# Editing an antibody Fv against Escherichia coli Rof

Target, protein Rof from Escherichia coli: MNDTYQPINCDDYDNLELACQHHLMLTLELKDGEKLQAKASDLVSRKNVEYLVVEAAGETRELRLDKITSFSHPEIGTVVVSES

Starting Fv, numbered sequentially along each chain: VH: QVQLQESGPGLVKPSETLSLTCTVSGFSDSRYGIHWVRQAPGKGLEWLGVIASSRKTEYNTPFTSRLTISVDTSKNQFSLKLSSVTAADTAVYYCARADKGTLAHWGQGTLVTVSS VL: EIVLTQSPDFQSVTPKEKVTITCRASQSVLEFLHWYQQKPDQSPKLLIKHASELLSGIPSRFSGSGSGTDFTLTINSLEAEDAATYYCQQTFTEPLTFGQGTKLEIK

All structures and binding outcomes described here are computational predictions, and none has been measured.

## Heavy-chain Lys56→Arg / light-chain Thr93→Gly

This pair of edits came out far ahead of the starting design in the prediction and became the current lead. The starting Fv could not be placed reliably on Rof, but the candidate could. Heavy-chain Arg56, in CDR-H2, formed a salt bridge with target Glu55, despite lying near the positive charge of target Lys39. Light-chain Gly93, in CDR-L3, made no consistent contact. Arginine's broad guanidinium group may have engaged the carboxylate better than lysine could, and glycine may have relaxed its loop, but their contributions could not be separated.

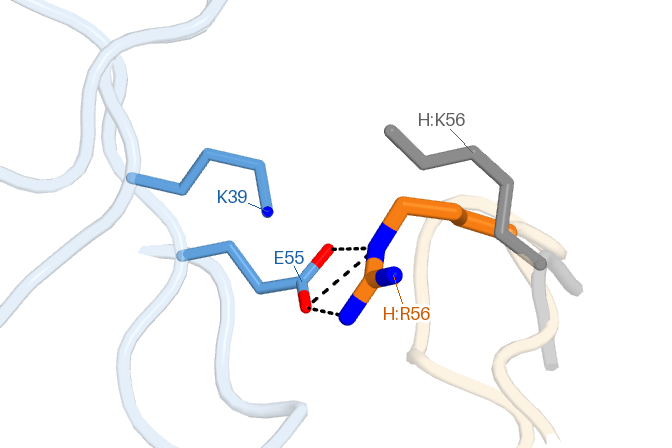
Heavy-chain Lys56→Arg, with the old side chain in gray, the new one in orange, and target Lys39 and Glu55 in blue. Here and below, any dashes link polar atoms that lie close in one sampled model; the text follows the consensus of the predictions, so the two can differ.

## Heavy-chain Ala52→Ser / Ala104→Ser / light-chain Thr91→Ile / Gly93→Thr

These edits fell far behind the current lead, leaving no dependable model of the complex. Beforehand, heavy-chain Ala52 had rested against target Glu55 and Gly58, and light-chain Thr91 had grazed target Gln37. Heavy-chain Ala104 and light-chain Gly93 had no regular partner. The branched side chains entering CDR-L3 may have disturbed that loop, although the contacts did not identify a cause.

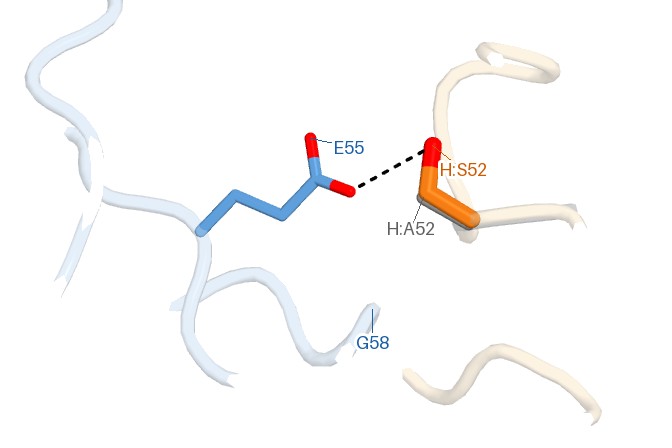
Heavy-chain Ala52→Ser beside target Glu55 and Gly58.

## Heavy-chain Ser53→Leu / Arg56→Asn / Ala98→Leu / light-chain Phe92→Leu

The prediction put this candidate far behind, with its placement uncertain. Every edited residue had met the target. Heavy-chain Ser53 had hydrogen-bonded to target Gly58 and Thr60, heavy-chain Arg56 had supplied its salt bridge, and light-chain Phe92 had lain against target Gln37. In CDR-H3, Ala98 had fitted against target Ala57, where leucine may have lacked room. Crowding and lost interactions were both plausible explanations.

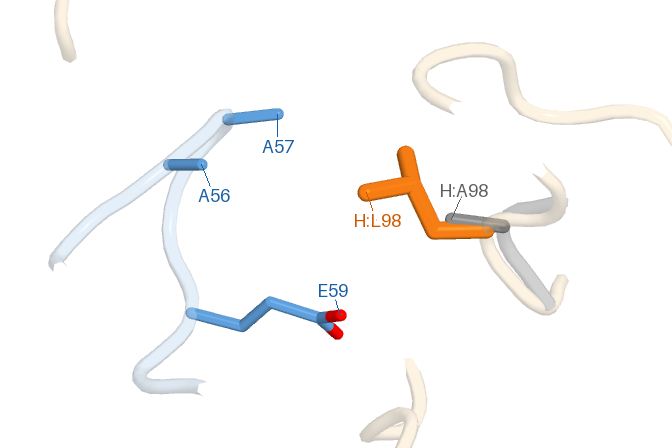
Heavy-chain Ala98→Leu near target Ala56, Ala57 and Glu59, with the old binder overlaid on the new pose.

## Heavy-chain Tyr32→His / Ala52→Ser / Ser53→Ala / light-chain Leu96→Phe

This combination came out slightly ahead, and all four edits were carried forward. Heavy-chain His32, in CDR-H1, kept tyrosine's packing against target Glu59 and added a hydrogen bond. Heavy-chain Ser52 likewise added one to target Glu55. Heavy-chain Ala53 gave up bonding to target Thr60 but retained the backbone bond to target Gly58. Light-chain Phe96 reached target Ala57, which leucine had not consistently done. New donors for the carboxylates and extra nonpolar packing apparently outweighed the loss.

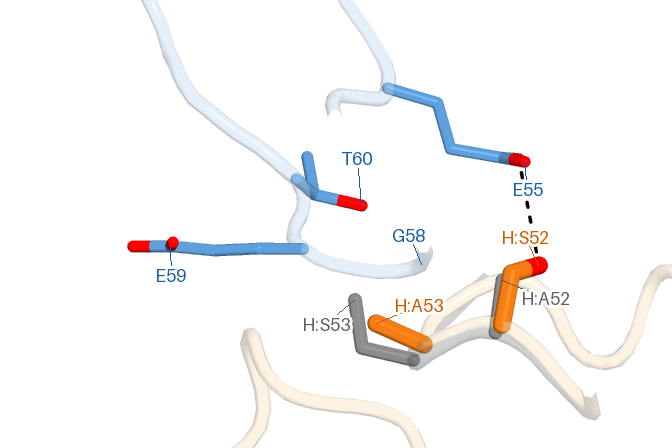
Heavy-chain Ala52→Ser / Ser53→Ala with target Glu55, Gly58, Glu59 and Thr60.

## Heavy-chain His35→Phe / light-chain Glu31→Asp

The pair finished far behind the new lead and yielded no trustworthy binding geometry. Heavy-chain His35 had packed against target Ala57 and hydrogen-bonded to its backbone, a bond that a phenyl ring cannot supply. Light-chain Glu31, in CDR-L1, had formed a salt bridge with target Lys35. Aspartate preserved the charge but shortened the reach, so either edit could have been costly.

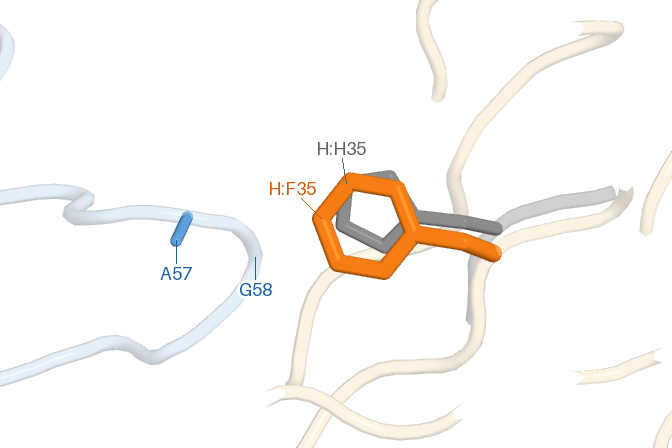
Heavy-chain His35→Phe beside target Ala57 and Gly58.

## Heavy-chain Arg31→Ser / His35→Ile / light-chain Thr91→Tyr / Phe96→Leu

Together these edits landed far behind, and the Fv could not be positioned with confidence. Heavy-chain His35 and light-chain Phe96 had both touched target Ala57, so replacing them may have dismantled the fit around it. Light-chain Tyr91 also brought bulk to a site of marginal contact. Heavy-chain Arg31 had bonded to target Thr60 through its backbone, which serine could in principle also do.

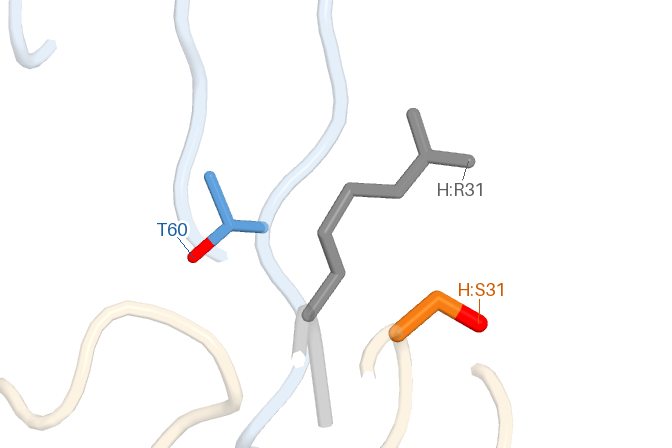
Heavy-chain Arg31→Ser near target Thr60.

## Heavy-chain His32→Tyr / Ala53→Ser / light-chain Thr91→Ile / Phe96→Leu

This candidate, which restored three starting residues, came out far behind. Heavy-chain Tyr32 lost contact with target Glu59, and light-chain Leu96 with target Ala57. Light-chain Ile91 still only brushed target Gln37, while light-chain Leu30 and Phe32 slipped off target Thr27. Heavy-chain Ser53 regained a hydrogen bond to target Thr60, apparently too little to offset losses across both chains.

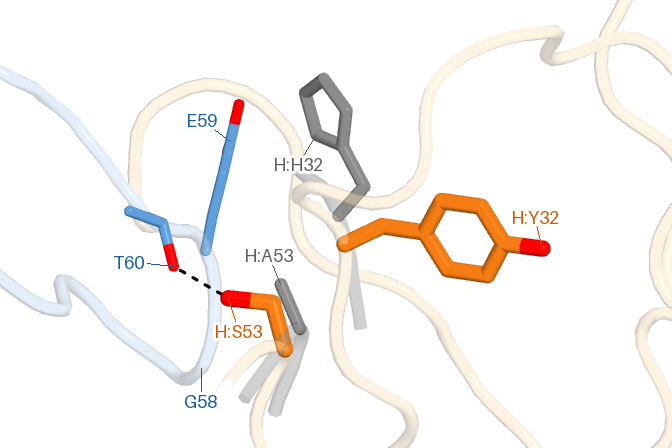
Heavy-chain Ala53→Ser / His32→Tyr with target Gly58, Glu59 and Thr60.

## Heavy-chain Val50→Tyr / light-chain Thr91→His

These two enlargements came out about level with the current lead and were not kept. Heavy-chain Tyr50 lay against target Ala57 and Gly58, where valine had only skimmed the glycine. Light-chain His91 remained at the fringe of target Gln37. Meanwhile, target Glu55 lost its salt bridge with heavy-chain Arg56 and gained hydrogen bonding from heavy-chain Ser54. The interface seemed to have traded contacts without net benefit.

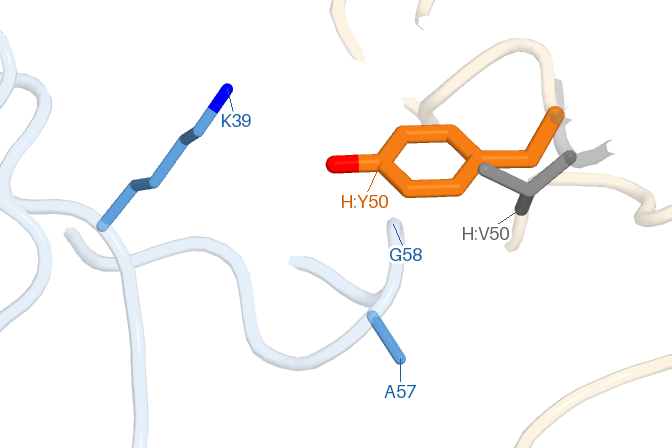
Heavy-chain Val50→Tyr with target Lys39, Ala57 and Gly58.

## Heavy-chain His32→Tyr / Glu58→Asp / light-chain Phe92→Tyr / Gly93→Glu

In the prediction, this set fell behind. Heavy-chain Asp58 gained a salt bridge with target Lys39, light-chain Tyr92 preserved the contacts with target Gln37, and light-chain Glu93 just reached target Met25. However, the hydrogen bonds from heavy-chain position 32 to target Glu59 and from heavy-chain Ser52 to target Glu55 disappeared. Those losses may have mattered more than the new charge pair.

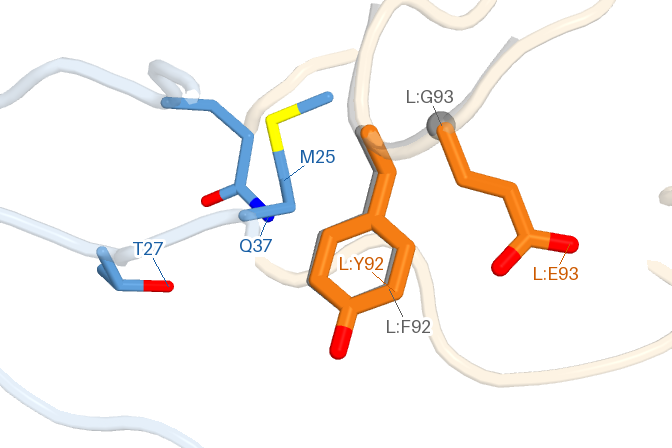
Light-chain Phe92→Tyr / Gly93→Glu with target Met25, Thr27 and Gln37.

## Heavy-chain Arg56→Glu

Reversing this one charge put the candidate behind the current lead. Glutamate could not pair with target Glu55 and made only glancing contact with target His23. Heavy-chain His32 and Ser52 also lost their hydrogen bonds, although heavy-chain Glu58 paired with target Lys39. As an isolated edit, it suggested that arginine's salt bridge was worth the cost of a nearby positive charge.

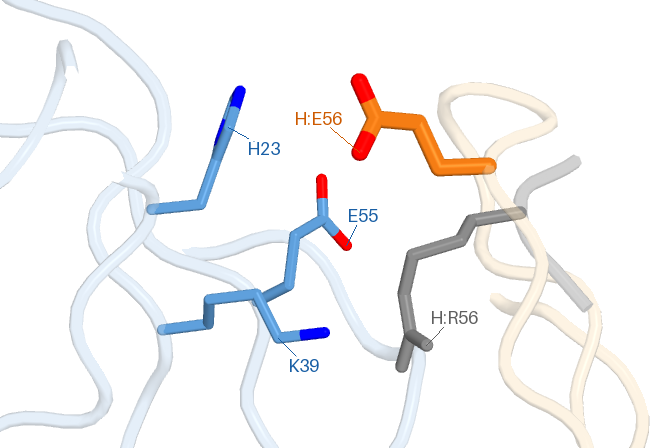
Heavy-chain Arg56→Glu with target His23, Lys39 and Glu55.

## Heavy-chain Arg56→Asp / light-chain Phe92→Thr

With these edits the design dropped far behind. Heavy-chain Asp56 placed a negative charge near target Glu55, presumably turning attraction into repulsion. Light-chain Thr92 kept the backbone hydrogen bond to target Gln37 but lost the ring's packing, and CDR-L1 lost some packing against target Thr27 and Lys35. New polar contacts from heavy-chain Ser54 and Glu58 did not compensate.

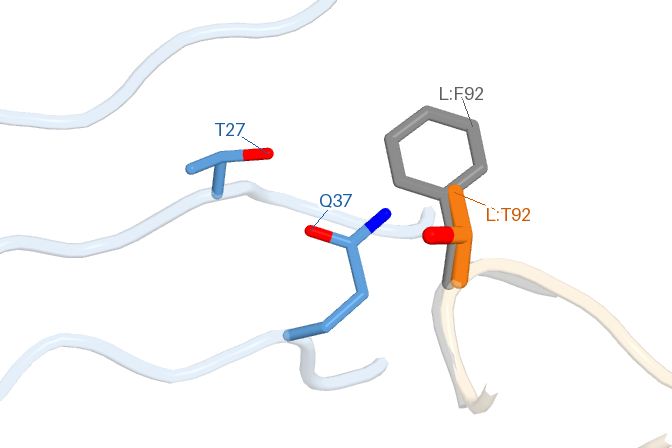
Light-chain Phe92→Thr beside target Thr27 and Gln37.

## Heavy-chain Ser52→His / light-chain Phe32→His

The two histidines left the candidate far behind, without a reliable placement. Light-chain Phe32 had spread across target Thr27, Lys35, Leu36 and Gln37, a strand surface that a smaller, more polar ring might cover poorly. Heavy-chain Ser52 had sat close against target Glu55 and Gly58, where histidine might have been too large.

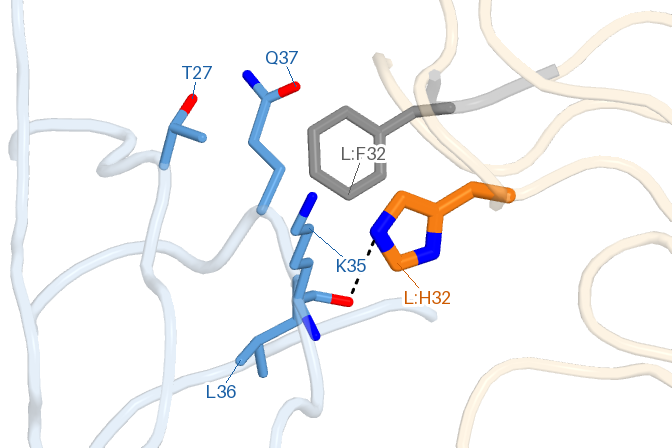
Light-chain Phe32→His with target Thr27, Lys35, Leu36 and Gln37.

## Heavy-chain Arg31→Ser

Tried alone, this edit finished roughly even with the current lead and was not adopted. Serine kept the backbone-to-backbone hydrogen bond with target Thr60, which probably explained why the long, charged side chain was dispensable. The earlier setback involving this edit therefore more likely arose from its companions.

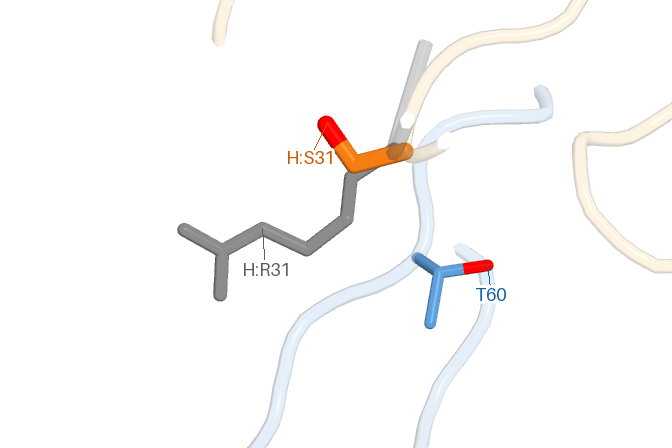
Heavy-chain Arg31→Ser beside target Thr60.

## Light-chain Phe92→Gln

Glutamine came out behind in the prediction. It retained the backbone bond to target Gln37 and added a side-chain hydrogen bond, but the aromatic packing vanished. Light-chain Leu30 and Phe32 also lost packing, and light-chain Glu94 lost its salt bridge with target Lys39, although heavy-chain Arg31 gained one with target Glu62. The ring appeared to support the surrounding light-chain contacts better than the amide did.

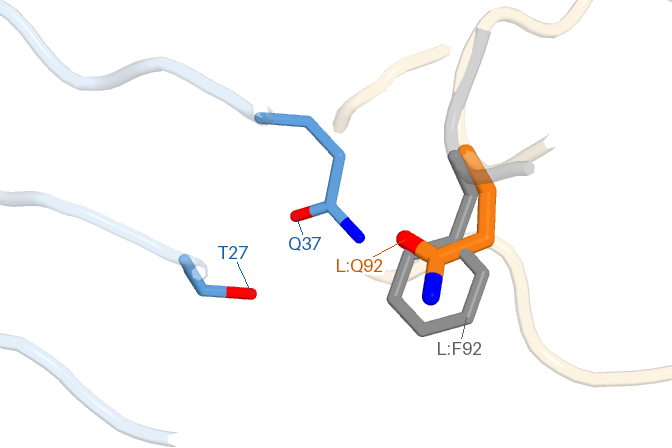
Light-chain Phe92→Gln with target Thr27 and Gln37.

## Heavy-chain Ala53→Ser / light-chain Leu30→Tyr / Glu31→Asp / Glu94→Leu

This group ended far behind, with no well-defined complex. Light-chain Leu30 had rested on target Thr27, while light-chain Glu31 and Glu94 had paired with target Lys35 and Lys39, respectively. Shortening one acid and removing the other may have undone that pairing, and tyrosine may have crowded the threonine. Heavy-chain position 53 had kept its backbone bond with either alanine or serine, making it a less obvious cause.

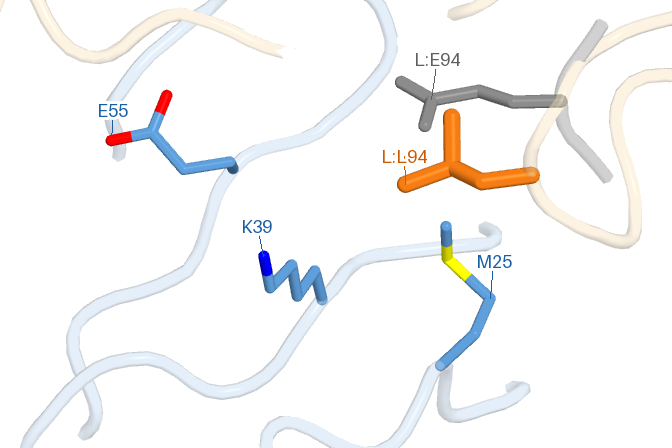
Light-chain Glu94→Leu with target Met25, Lys39 and Glu55.

## Light-chain His50→Gln

This CDR-L2 edit moved slightly ahead in the prediction and became the current lead. Histidine had scarcely reached target Lys35, whereas glutamine hydrogen-bonded to its backbone. The flexible side chain probably brought its amide to a position the ring could not reach, while the other contacts held.

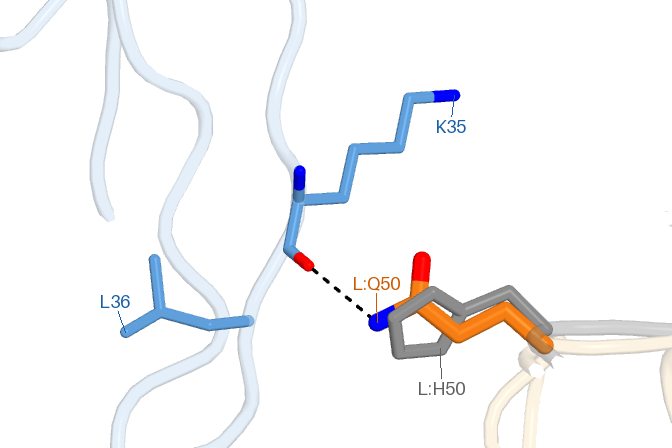
Light-chain His50→Gln beside target Lys35 and Leu36.

## Heavy-chain His35→Tyr / light-chain Glu94→Tyr

The two tyrosines came out far behind, and the binding geometry became uncertain. The larger ring at heavy-chain position 35 may have disrupted histidine's packing and hydrogen bond with target Ala57. Light-chain Tyr94 removed a negative charge from the vicinity of target Glu55, but that same charge had formed the salt bridge with target Lys39.

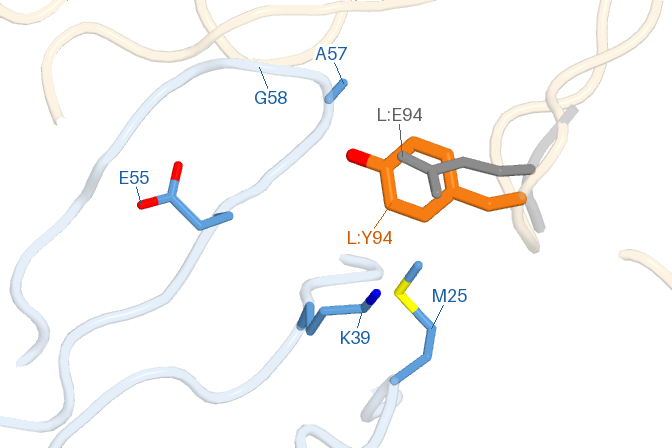
Light-chain Glu94→Tyr with target Met25, Lys39, Glu55, Ala57 and Gly58.

## The final design and what Rof favored

The best design carried heavy-chain Tyr32→His / Ala52→Ser / Ser53→Ala / Lys56→Arg and light-chain His50→Gln / Thr93→Gly / Leu96→Phe. It came out far ahead of the start, with a confidently predicted interface.

Final Fv: VH: QVQLQESGPGLVKPSETLSLTCTVSGFSDSRHGIHWVRQAPGKGLEWLGVISASRRTEYNTPFTSRLTISVDTSKNQFSLKLSSVTAADTAVYYCARADKGTLAHWGQGTLVTVSS VL: EIVLTQSPDFQSVTPKEKVTITCRASQSVLEFLHWYQQKPDQSPKLLIKQASELLSGIPSRFSGSGSGTDFTLTINSLEAEDAATYYCQQTFGEPFTFGQGTKLEIK

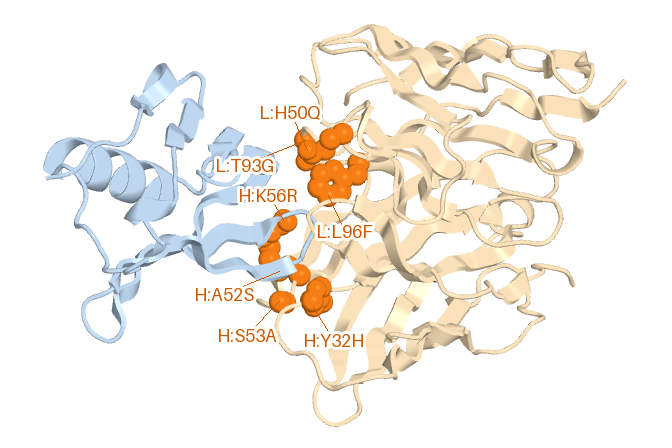
The whole final complex, with the target in pale blue, the binder in pale orange, and side chains that differ from the start as orange spheres.

Around the target's turn from Glu55 to Thr60, the predictions favored a close fit with well-placed hydrogen-bond donors. Heavy-chain Arg56 and the small Ser52 met target Glu55, and heavy-chain His32 met target Glu59. Heavy-chain His35 and Ala98, together with the aromatic light-chain Phe96, surrounded target Ala57. Heavy-chain positions 31, 33 and 53 contributed backbone bonds, and position 31 tolerated a much smaller side chain.

Along the target's strands, the predictions favored nonpolar packing from light-chain Leu30, Phe32 and Phe92. Light-chain glutamates at 31 and 94 faced target Lys35 and Lys39, and light-chain Gln50 reached the target backbone.

The clearest things to avoid were an acid at heavy-chain position 56 and loss of the ring at light-chain position 92, each tested by a single edit. Every candidate that replaced heavy-chain His35 or light-chain Glu31, Phe32, Gly93 or Glu94 also fell behind, though always alongside other edits. Overall, a new polar contact brought no predicted benefit when established contacts were lost elsewhere in the interface.